Scientist: The site we're looking at mixes acidic side chains, which favor water or a polar partner, with hydrophobic ones, which favor burial. How does a nanobody cover one kind without stranding the other? The target is a CBS domain-containing protein from Microcoleaceae, possibly just one domain of it.

Target sequence: MSTTIYDNQHLLEQAIDLKPPVLPPDTPLKVAIAAMTEASASCVLIAFERQPIGILTERDVVEITASEIPLAGLTISEVMTQQDI

Starting nanobody: QVQLVESGGGLVQAGGSLRLSCAASGRTNSLKAMGWFRQAPGKEREIVGAIYIRPGYIYYADSVRGRVTISRDYAQNTVYLQMNSLKPEDTAVYYCAAAKRFIKPEKLEPSPDAYWGQGTQVTVSS

Predicted complex (target, then binder):
């Protein structure tokens, strides 16, 4: 079975460096989850004025969803793991 | 490491009130939840209530709902348990606990992701 050059390049591009999305702190949680999915990333980084201030992981999302926390209106800054200052 | 220090326990008459404090120190930025548990003599440890540190969502056990209030001082990393209308059945050692994960507070167990204080005795006399 042979695969075209385009098909192989497409697969390689999907495997290339899954850098996490970098999002502002006021990003809604729902939007951040979509960004993770689109980028095939396991986390997002939160940055303010080009400074990294936190991280939100897929595991965090699963745990938040399984918790009793109301999800509507949450921003990623409210649920991220903050970087020590 | 995170250290939790409870204070405010003691002897109080039935119908009275008591406020417990739990101060967290150390690497507290990773904490996702803090809460209160109690263990009466001969009984299993049970949750009293908890707060998800961000966004500040609060959970109360049914056995104490309406009689207790959890609040937090964000500047001092301190969580409070205000207990009112105390009954002799509330006599127990009260423990503060904290977790690095969004775990339902009643599922907390001793683990690398959970921290426990030494406990403070609350005794309610008739």
């Amino acid at each position: 079975m042979s695969t075209t050059i385009y098909d192989n390049q497409h697969l390689l591009e999907q495997a290339i460096d899954l850098k996490p999305p970098v999002l502002p702190p006021d990003t809604p949680l729902k939007v951040a989850i979509a960004a993770m999915t689109e980028a095939s990333a396991s986390c997002v980084l939160i940055a303010f004025e080009r400074q990294p201030i936190g991280i939100l992981t897929e595991r965090d999302v699963v745990e938040i969803t399984a918790s009793e926390i109301p999800l509507a209106g949450l921003t990623i800054s409210e649920v991220m793991t903050q970087q020590d200052i | 490491q995170v250290q939790l220090v409870e204070s405010g326990g003691g002897l109080v008459q039935a119908g009275g009130s008591l406020r417990l404090s739990c101060a967290a120190s150390g690497r507290t930025n990773s904490l996702k939840a803090m809460g209160w548990f109690r263990q009466a003599p001969g009984k299993e440890r049970e949750i009293v209530g908890a707060i998800y540190i961000r966004p500040g969502y609060i959970y109360y056990a049914d056995s104490v709902r309406g009689r207790v209030t959890i609040s937090r001082d964000y500047a001092q990393n301190t969580v409070y348990l205000q207990m009112n209308s105390l009954k002799p059945e509330d006599t127990a050692v009260y423990y503060c606990a904290a977790a690095k994960r969004f775990i339902k507070p009643e599922k907390l167990e001793p683990s690398p992701d959970a921290y426990w204080g030494q406990g403070t005795q609350v005794t309610v006399s008739s």

Colleague: Every structure and change in binding here is computed, not measured. Mutations are always in the nanobody, and numbering is sequential along each chain rather than by an antibody scheme. Each trial is compared with the parent, the best design so far. The starting design has no reliable pose, so its contacts are unknown.

Scientist: What does R101H+I103V+E106W do, all in CDR3?

Colleague: It is predicted to bind more weakly. The pose is still uncertain, so no contact explains why.

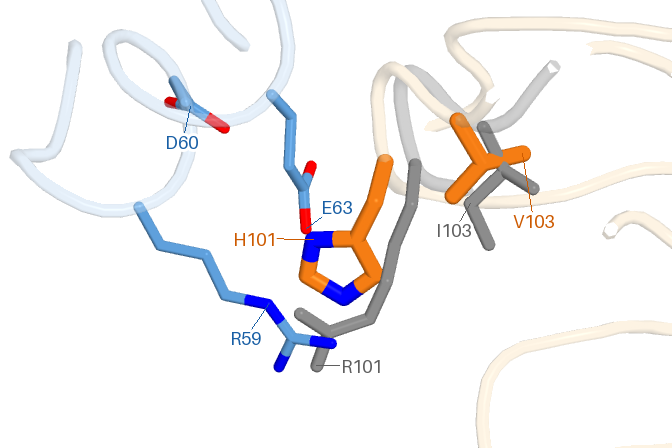
R101H+I103V near target R59, D60 and E63, with old side chains gray, new ones orange and target residues blue, as in every close-up. Throughout, dashed lines are the polar contacts of just the one model drawn; the description keeps to bonds found in a majority of the models.

Scientist: And R27S+R54Y+F102N, one mutation in each CDR?

Colleague: Predicted affinity decreases. Two positive charges and a phenyl ring go, but without a pose I can't say which matters.

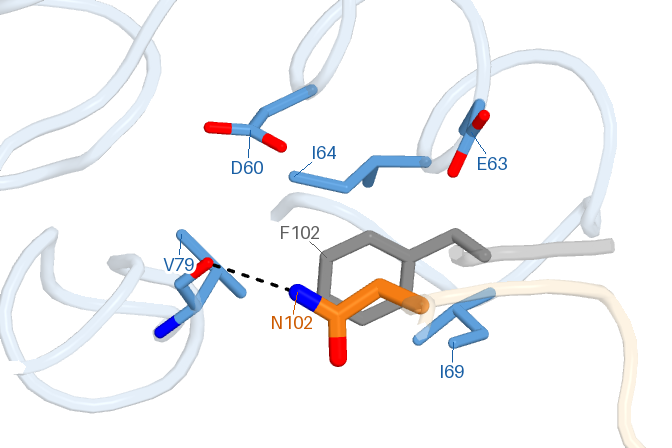
F102N near target E63, I64, I69 and V79.

Scientist: How about R54L+Y57W in CDR2, together with F102K?

Colleague: Predicted binding is weaker, again with no dependable structure to interpret.

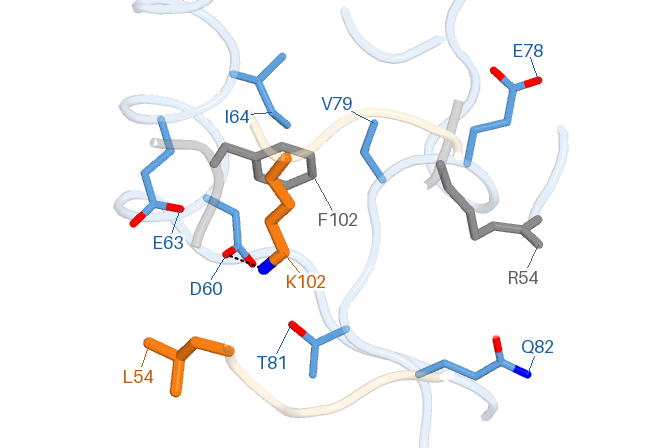
F102K+R54L near target E63, I64, E78 and V79.

Scientist: What happens with N29G+I103V+P110T, spanning CDR1 and CDR3?

Colleague: Predicted affinity increases, a defined pose appears, and this becomes the parent. G29 hydrogen-bonds through its backbone to target D84 and the backbone of target Q82. V103 grazes target S67, while T110 makes no lasting contact. Glycine may let CDR1 lie closer to the target, though the three mutations share the credit.

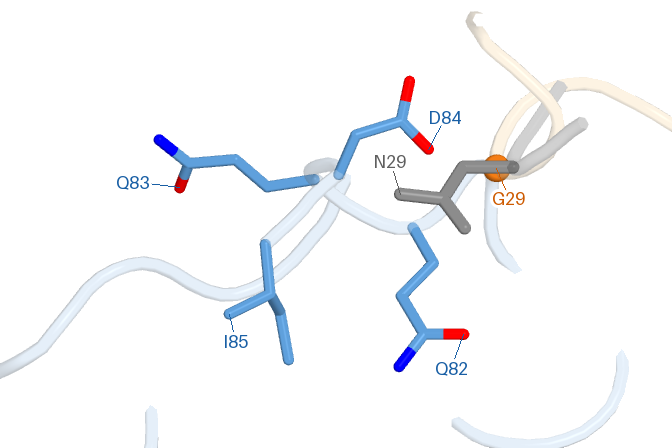
N29G near target Q82 and D84.

Scientist: In this parent, F102 packs against target E63, I64, I69 and V79, and its backbone hydrogen-bonds to that E63. K104 forms a salt bridge with target E68. What about F102N+K104I?

Colleague: It is predicted to bind far more weakly, and the pose dissolves. Asparagine probably covers the hydrophobic patch poorly, and isoleucine cannot pair with a carboxylate.

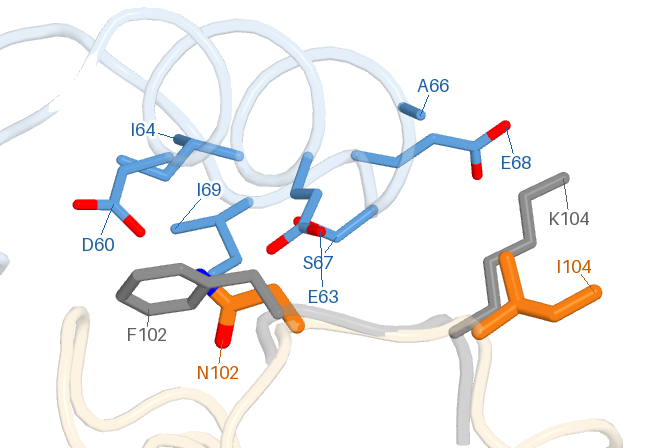
F102N+K104I overlaid on the parent's pose, near target E63, I64, E68 and I69.

Scientist: G29L+Y52V changes that backbone-bonding glycine and a CDR2 tyrosine resting on target I69. How does it fare?

Colleague: Predicted binding is weaker, with no clear pose. Leucine might crowd CDR1, or valine might fall short of target I69.

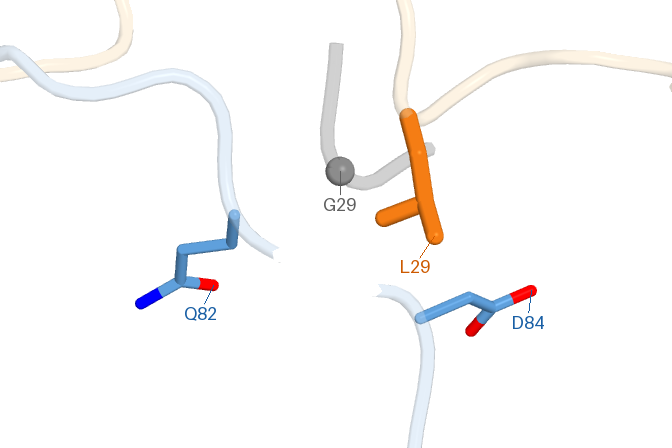
G29L near target Q82 and D84.

Scientist: Take G29P+R101Y+F102Y. Besides the glycine and phenylalanine, it replaces R101, which forms a salt bridge with target E63 but sits near the positive target R59.

Colleague: Predicted affinity decreases and the pose becomes unreliable. Proline has no backbone NH to donate, the salt bridge is forfeited, and Y102 would bring a hydroxyl to a largely hydrophobic patch. Any of these could contribute.

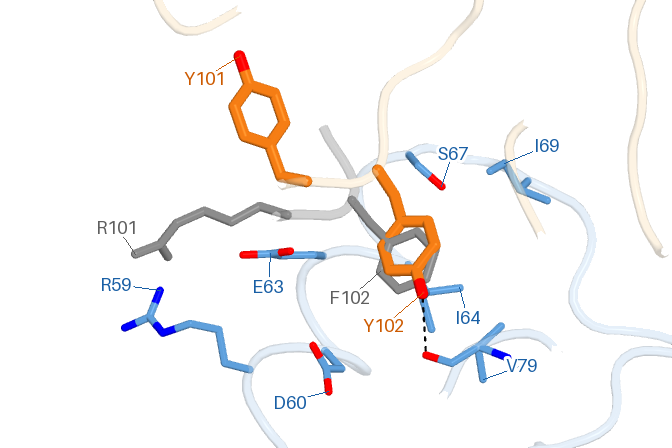
F102Y+R101Y near target R59, E63, I64 and I69.

Scientist: What of Y52D+V103H, where the tyrosine lies on target I69 and the valine only brushes target S67?

Colleague: The variant is predicted to bind more weakly and has no settled pose. Aspartate seems a poor neighbor for isoleucine on an acidic surface, although the histidine may also cost something.

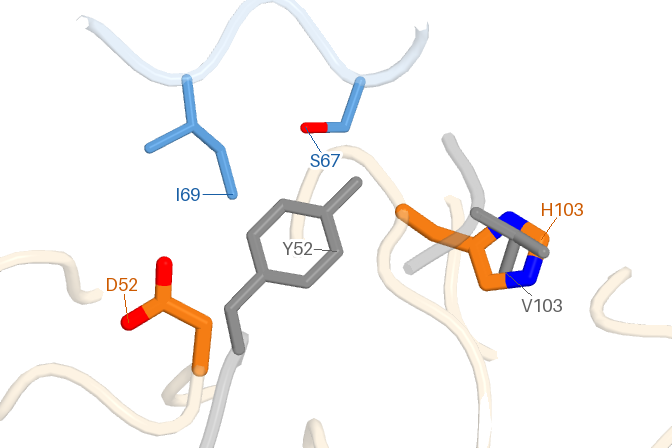
Y52D+V103H near target S67 and I69.

Scientist: Y57 packs against target P70, and F102 covers its hydrophobic patch. What does Y57D+F102V give?

Colleague: Much weaker predicted binding, and no trustworthy pose. Two rings are removed together, probably leaving nonpolar surface uncovered while adding an unhelpful negative charge.

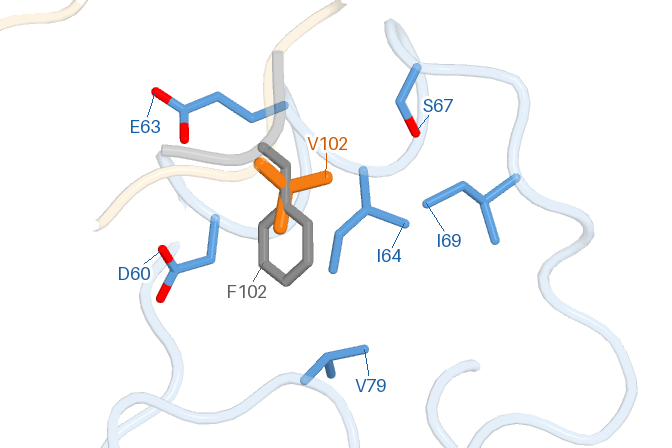
F102V near target E63, I64, I69 and V79.

Scientist: And G29L+R54S? The glycine bonds to target Q82 and D84, and the arginine lies against target E78.

Colleague: Predicted affinity falls, and the pose is uncertain. Both variants carrying L29 lose ground, which suggests crowding, but shortening R54 may also remove useful contact with an acidic neighbor.

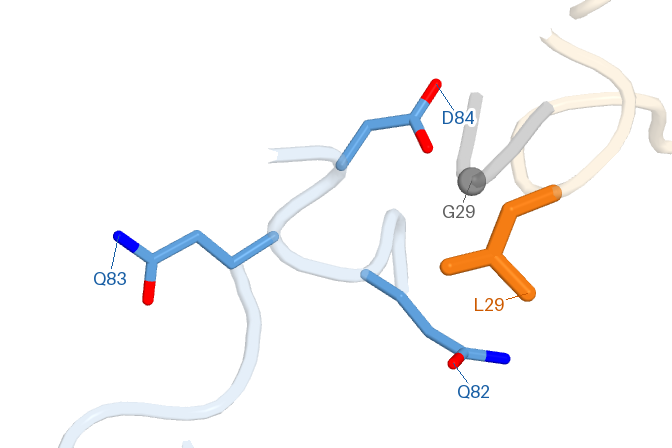
G29L near target Q82 and D84.

Scientist: G29S+A33V changes the same glycine, plus a CDR1 alanine with no persistent target contact. What is the result?

Colleague: Predicted binding is essentially unchanged, so the parent stays. S29 hydrogen-bonds to target D84 but lacks the backbone bond to target Q82. V33 stays off the interface, and Y57 gains packing on target I69. A small polar residue seems tolerable at 29.

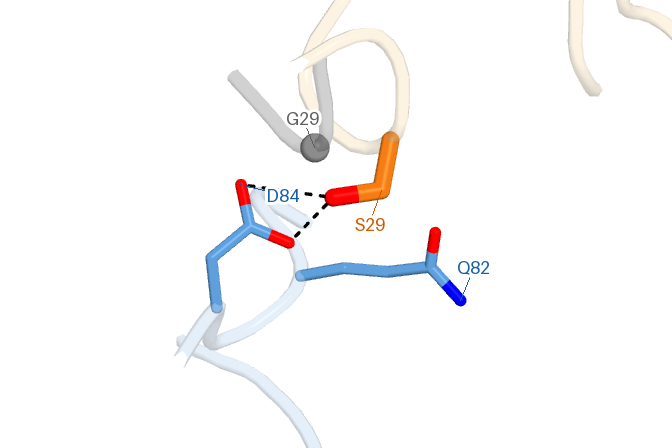
G29S near target Q82 and D84.

Scientist: What about K32S+P55M+F102N? K32 pairs with target D60 and hydrogen-bonds to target T81, P55 packs against target I69 and L74, and F102 sits on its patch.

Colleague: Predicted affinity drops sharply, leaving no credible pose. Losing both the lysine's reach and the phenyl ring could account for that, so we learn little about methionine at 55.

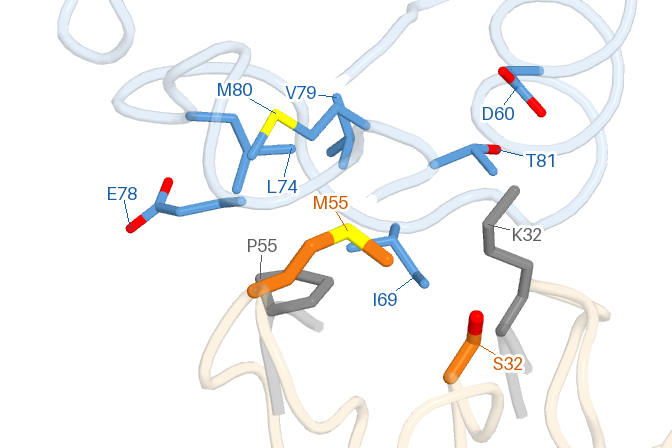
P55M+K32S near target D60, I69, L74 and T81.

Scientist: P55I+Y57R replaces the proline on target I69 and L74, and the tyrosine on target P70. How does that go?

Colleague: It is predicted to bind far more tightly and becomes the parent. I55 keeps the proline's partners and also reaches target E78 and V79, while R57 only skims target P70. R54 gains a hydrogen bond to the backbone of target M80, and the backbones of F102 and V103 bond to target S67. Isoleucine plausibly fills the hydrophobic surface better, and arginine may suit the target's negative charge, but their effects aren't separated.

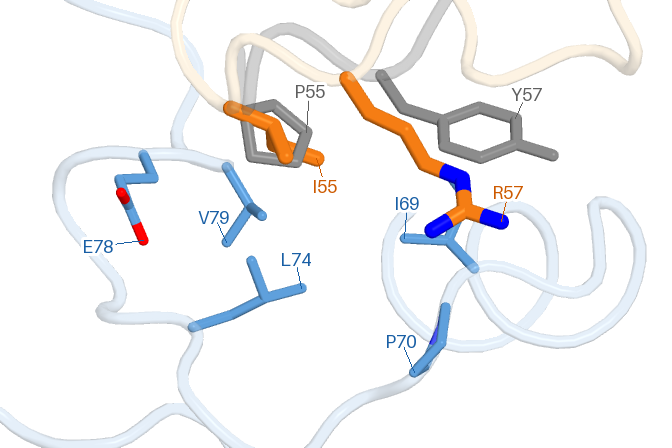
P55I+Y57R near target I69, P70, L74, E78 and V79.

Scientist: In CDR1, G29 still bonds to target Q82 and D84, S30 lightly touches target T81, and K32 hydrogen-bonds to that threonine. What does G29S+S30Q+K32R do?

Colleague: Predicted binding is much weaker. Yet R32 keeps the bond to target T81, pairs with target D60 and bonds to the backbone of target V79. S29 bonds to target D84, Q30 grazes target T81 and D84, and R54 gains packing on target Q82. The backbone bond to target Q82 goes, as does I55's contact with target E78, but the contacts don't readily explain so large a drop.

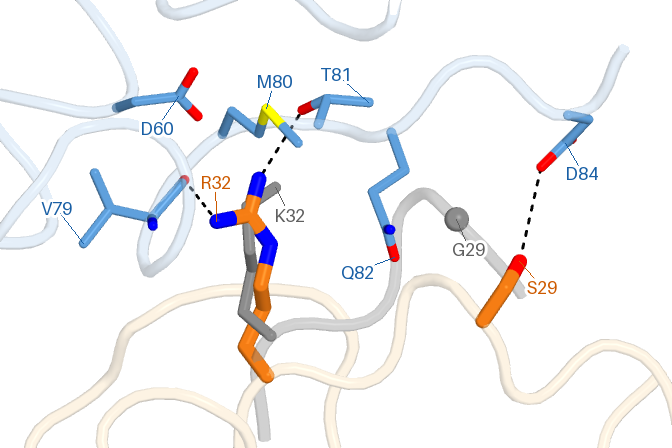
K32R+G29S near target D60, V79, T81, Q82 and D84.

Scientist: K32H+I55Y alters the lysine at target T81 and the isoleucine against target I69, L74, E78 and V79. What follows?

Colleague: A large decrease in predicted affinity, with no well-defined pose. Tyrosine may be too bulky there, and histidine is shorter than lysine and mostly uncharged.

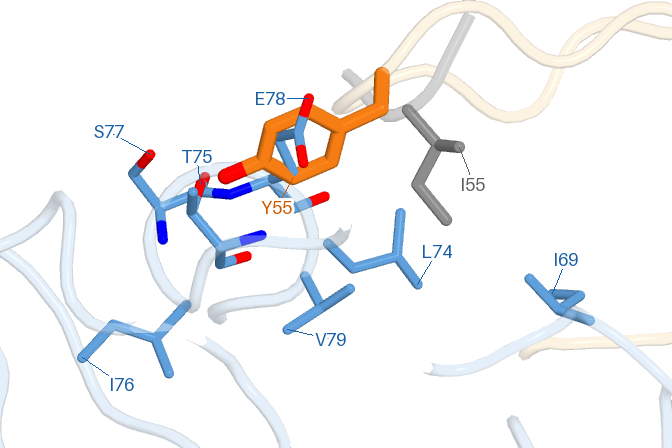
I55Y overlaid on the parent's pose, near target I69, L74, E78 and V79.

Scientist: And I55R+K104F? That changes the same isoleucine and the lysine that lies along target S67 and pairs with target E68.

Colleague: This is predicted to bind much more weakly, and the pose is lost. The chemistry looks mismatched at both positions, with a charge facing hydrophobic residues and a nonpolar ring facing a carboxylate.

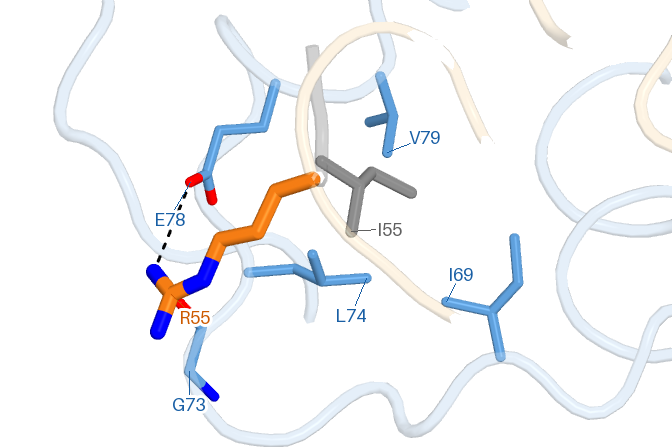
I55R near target I69, L74, E78 and V79.

Scientist: F102L+K104Q keeps one position hydrophobic and the other polar. F102 is on its patch with a backbone bond to target S67, and K104 pairs with target E68. How does it compare?

Colleague: Predicted binding is far weaker, without a reliable pose. Leucine lacks the ring's broad face and glutamine lacks the charge, so general resemblance apparently isn't enough for at least one of them.

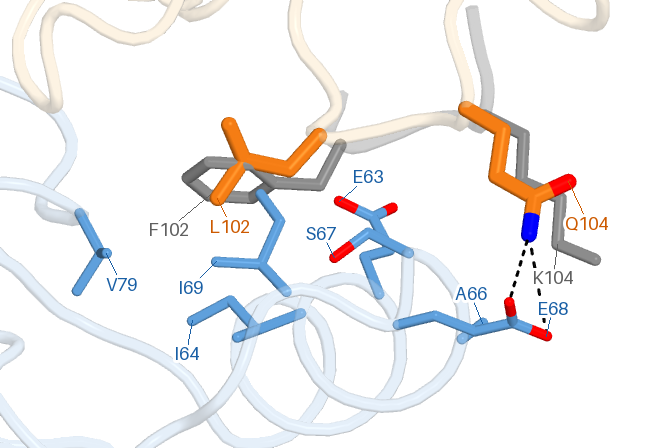
F102L+K104Q near target E63, I64, E68 and I69.

Scientist: What about R101H+P105L? R101 still pairs with target E63 while pressing against target R59, and P105 has no regular target contact.

Colleague: Predicted affinity increases, making this the parent. H101 packs against and hydrogen-bonds to target E63, while L105 stays off the interface. R54 gains a bond to the backbone of target S77, and F102's backbone regains its bond to target E63. Histidine may relieve repulsion from target R59, though replacing proline could also reshape the loop. R101H was part of a variant with weaker predicted binding earlier, so context seems to matter.

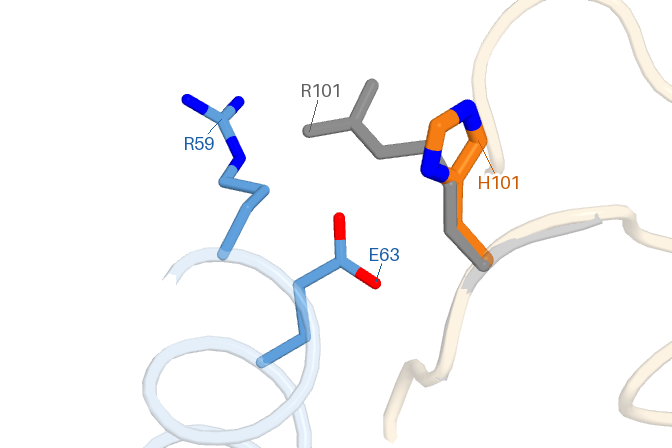
R101H near target R59 and E63.

Scientist: G29 now has its backbone bond to target Q82, and F102 covers its patch while bonding to target E63 and S67. What does G29T+F102H do?

Colleague: Predicted affinity decreases steeply. T29 packs on target Q82 and hydrogen-bonds to target D84, but the backbone bond is gone, as is V103's bond to target S67. H102 keeps all the phenylalanine's partners. A polar ring may be costlier to bury, or threonine may strain CDR1.

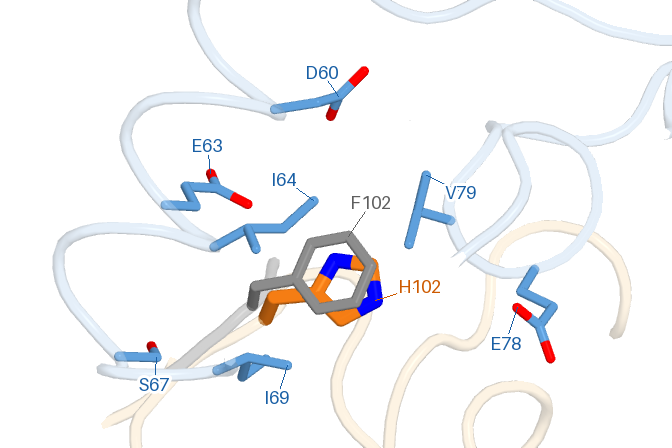
F102H near target E63, I64, I69 and V79.

Scientist: So which design is best overall?

Colleague: The one carrying N29G+P55I+Y57R+R101H+I103V+P105L+P110T. It is predicted to bind far more tightly than the start, with a confidently modelled interface.

Final nanobody: QVQLVESGGGLVQAGGSLRLSCAASGRTGSLKAMGWFRQAPGKEREIVGAIYIRIGRIYYADSVRGRVTISRDYAQNTVYLQMNSLKPEDTAVYYCAAAKHFVKLEKLETSPDAYWGQGTQVTVSS

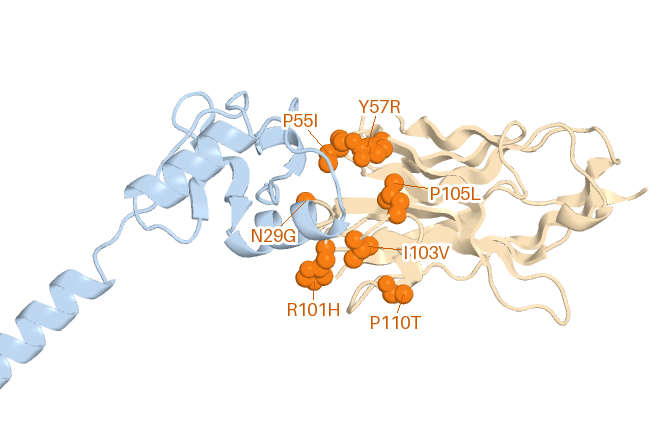
The whole final complex, with the target pale blue, the nanobody pale orange and side chains that differ from the start as orange spheres.

Scientist: What does this target want from a binder?

Colleague: The predictions favor a hydrophobic center with polar contacts around it. Nanobody F102, I55 and Y52 converge on target I69, with the phenyl ring also covering target I64 and V79, and the isoleucine reaching target L74 and V79. Around them, the favored residues are lysine at 104 for target E68, histidine at 101 for target E63, lysine at 32 for target T81, and arginines at 54 and 57 beside target E78 and P70. Glycine at 29 bonds to the backbone of target Q82, and the CDR3 backbone bonds to target S67.

Since mutations always come in groups, the cautions are inferences too. The predictions disfavor replacing F102, K104 or K32, putting bulk or proline at 29, placing a charge or large ring at 55, and adding aspartate at 52 or 57.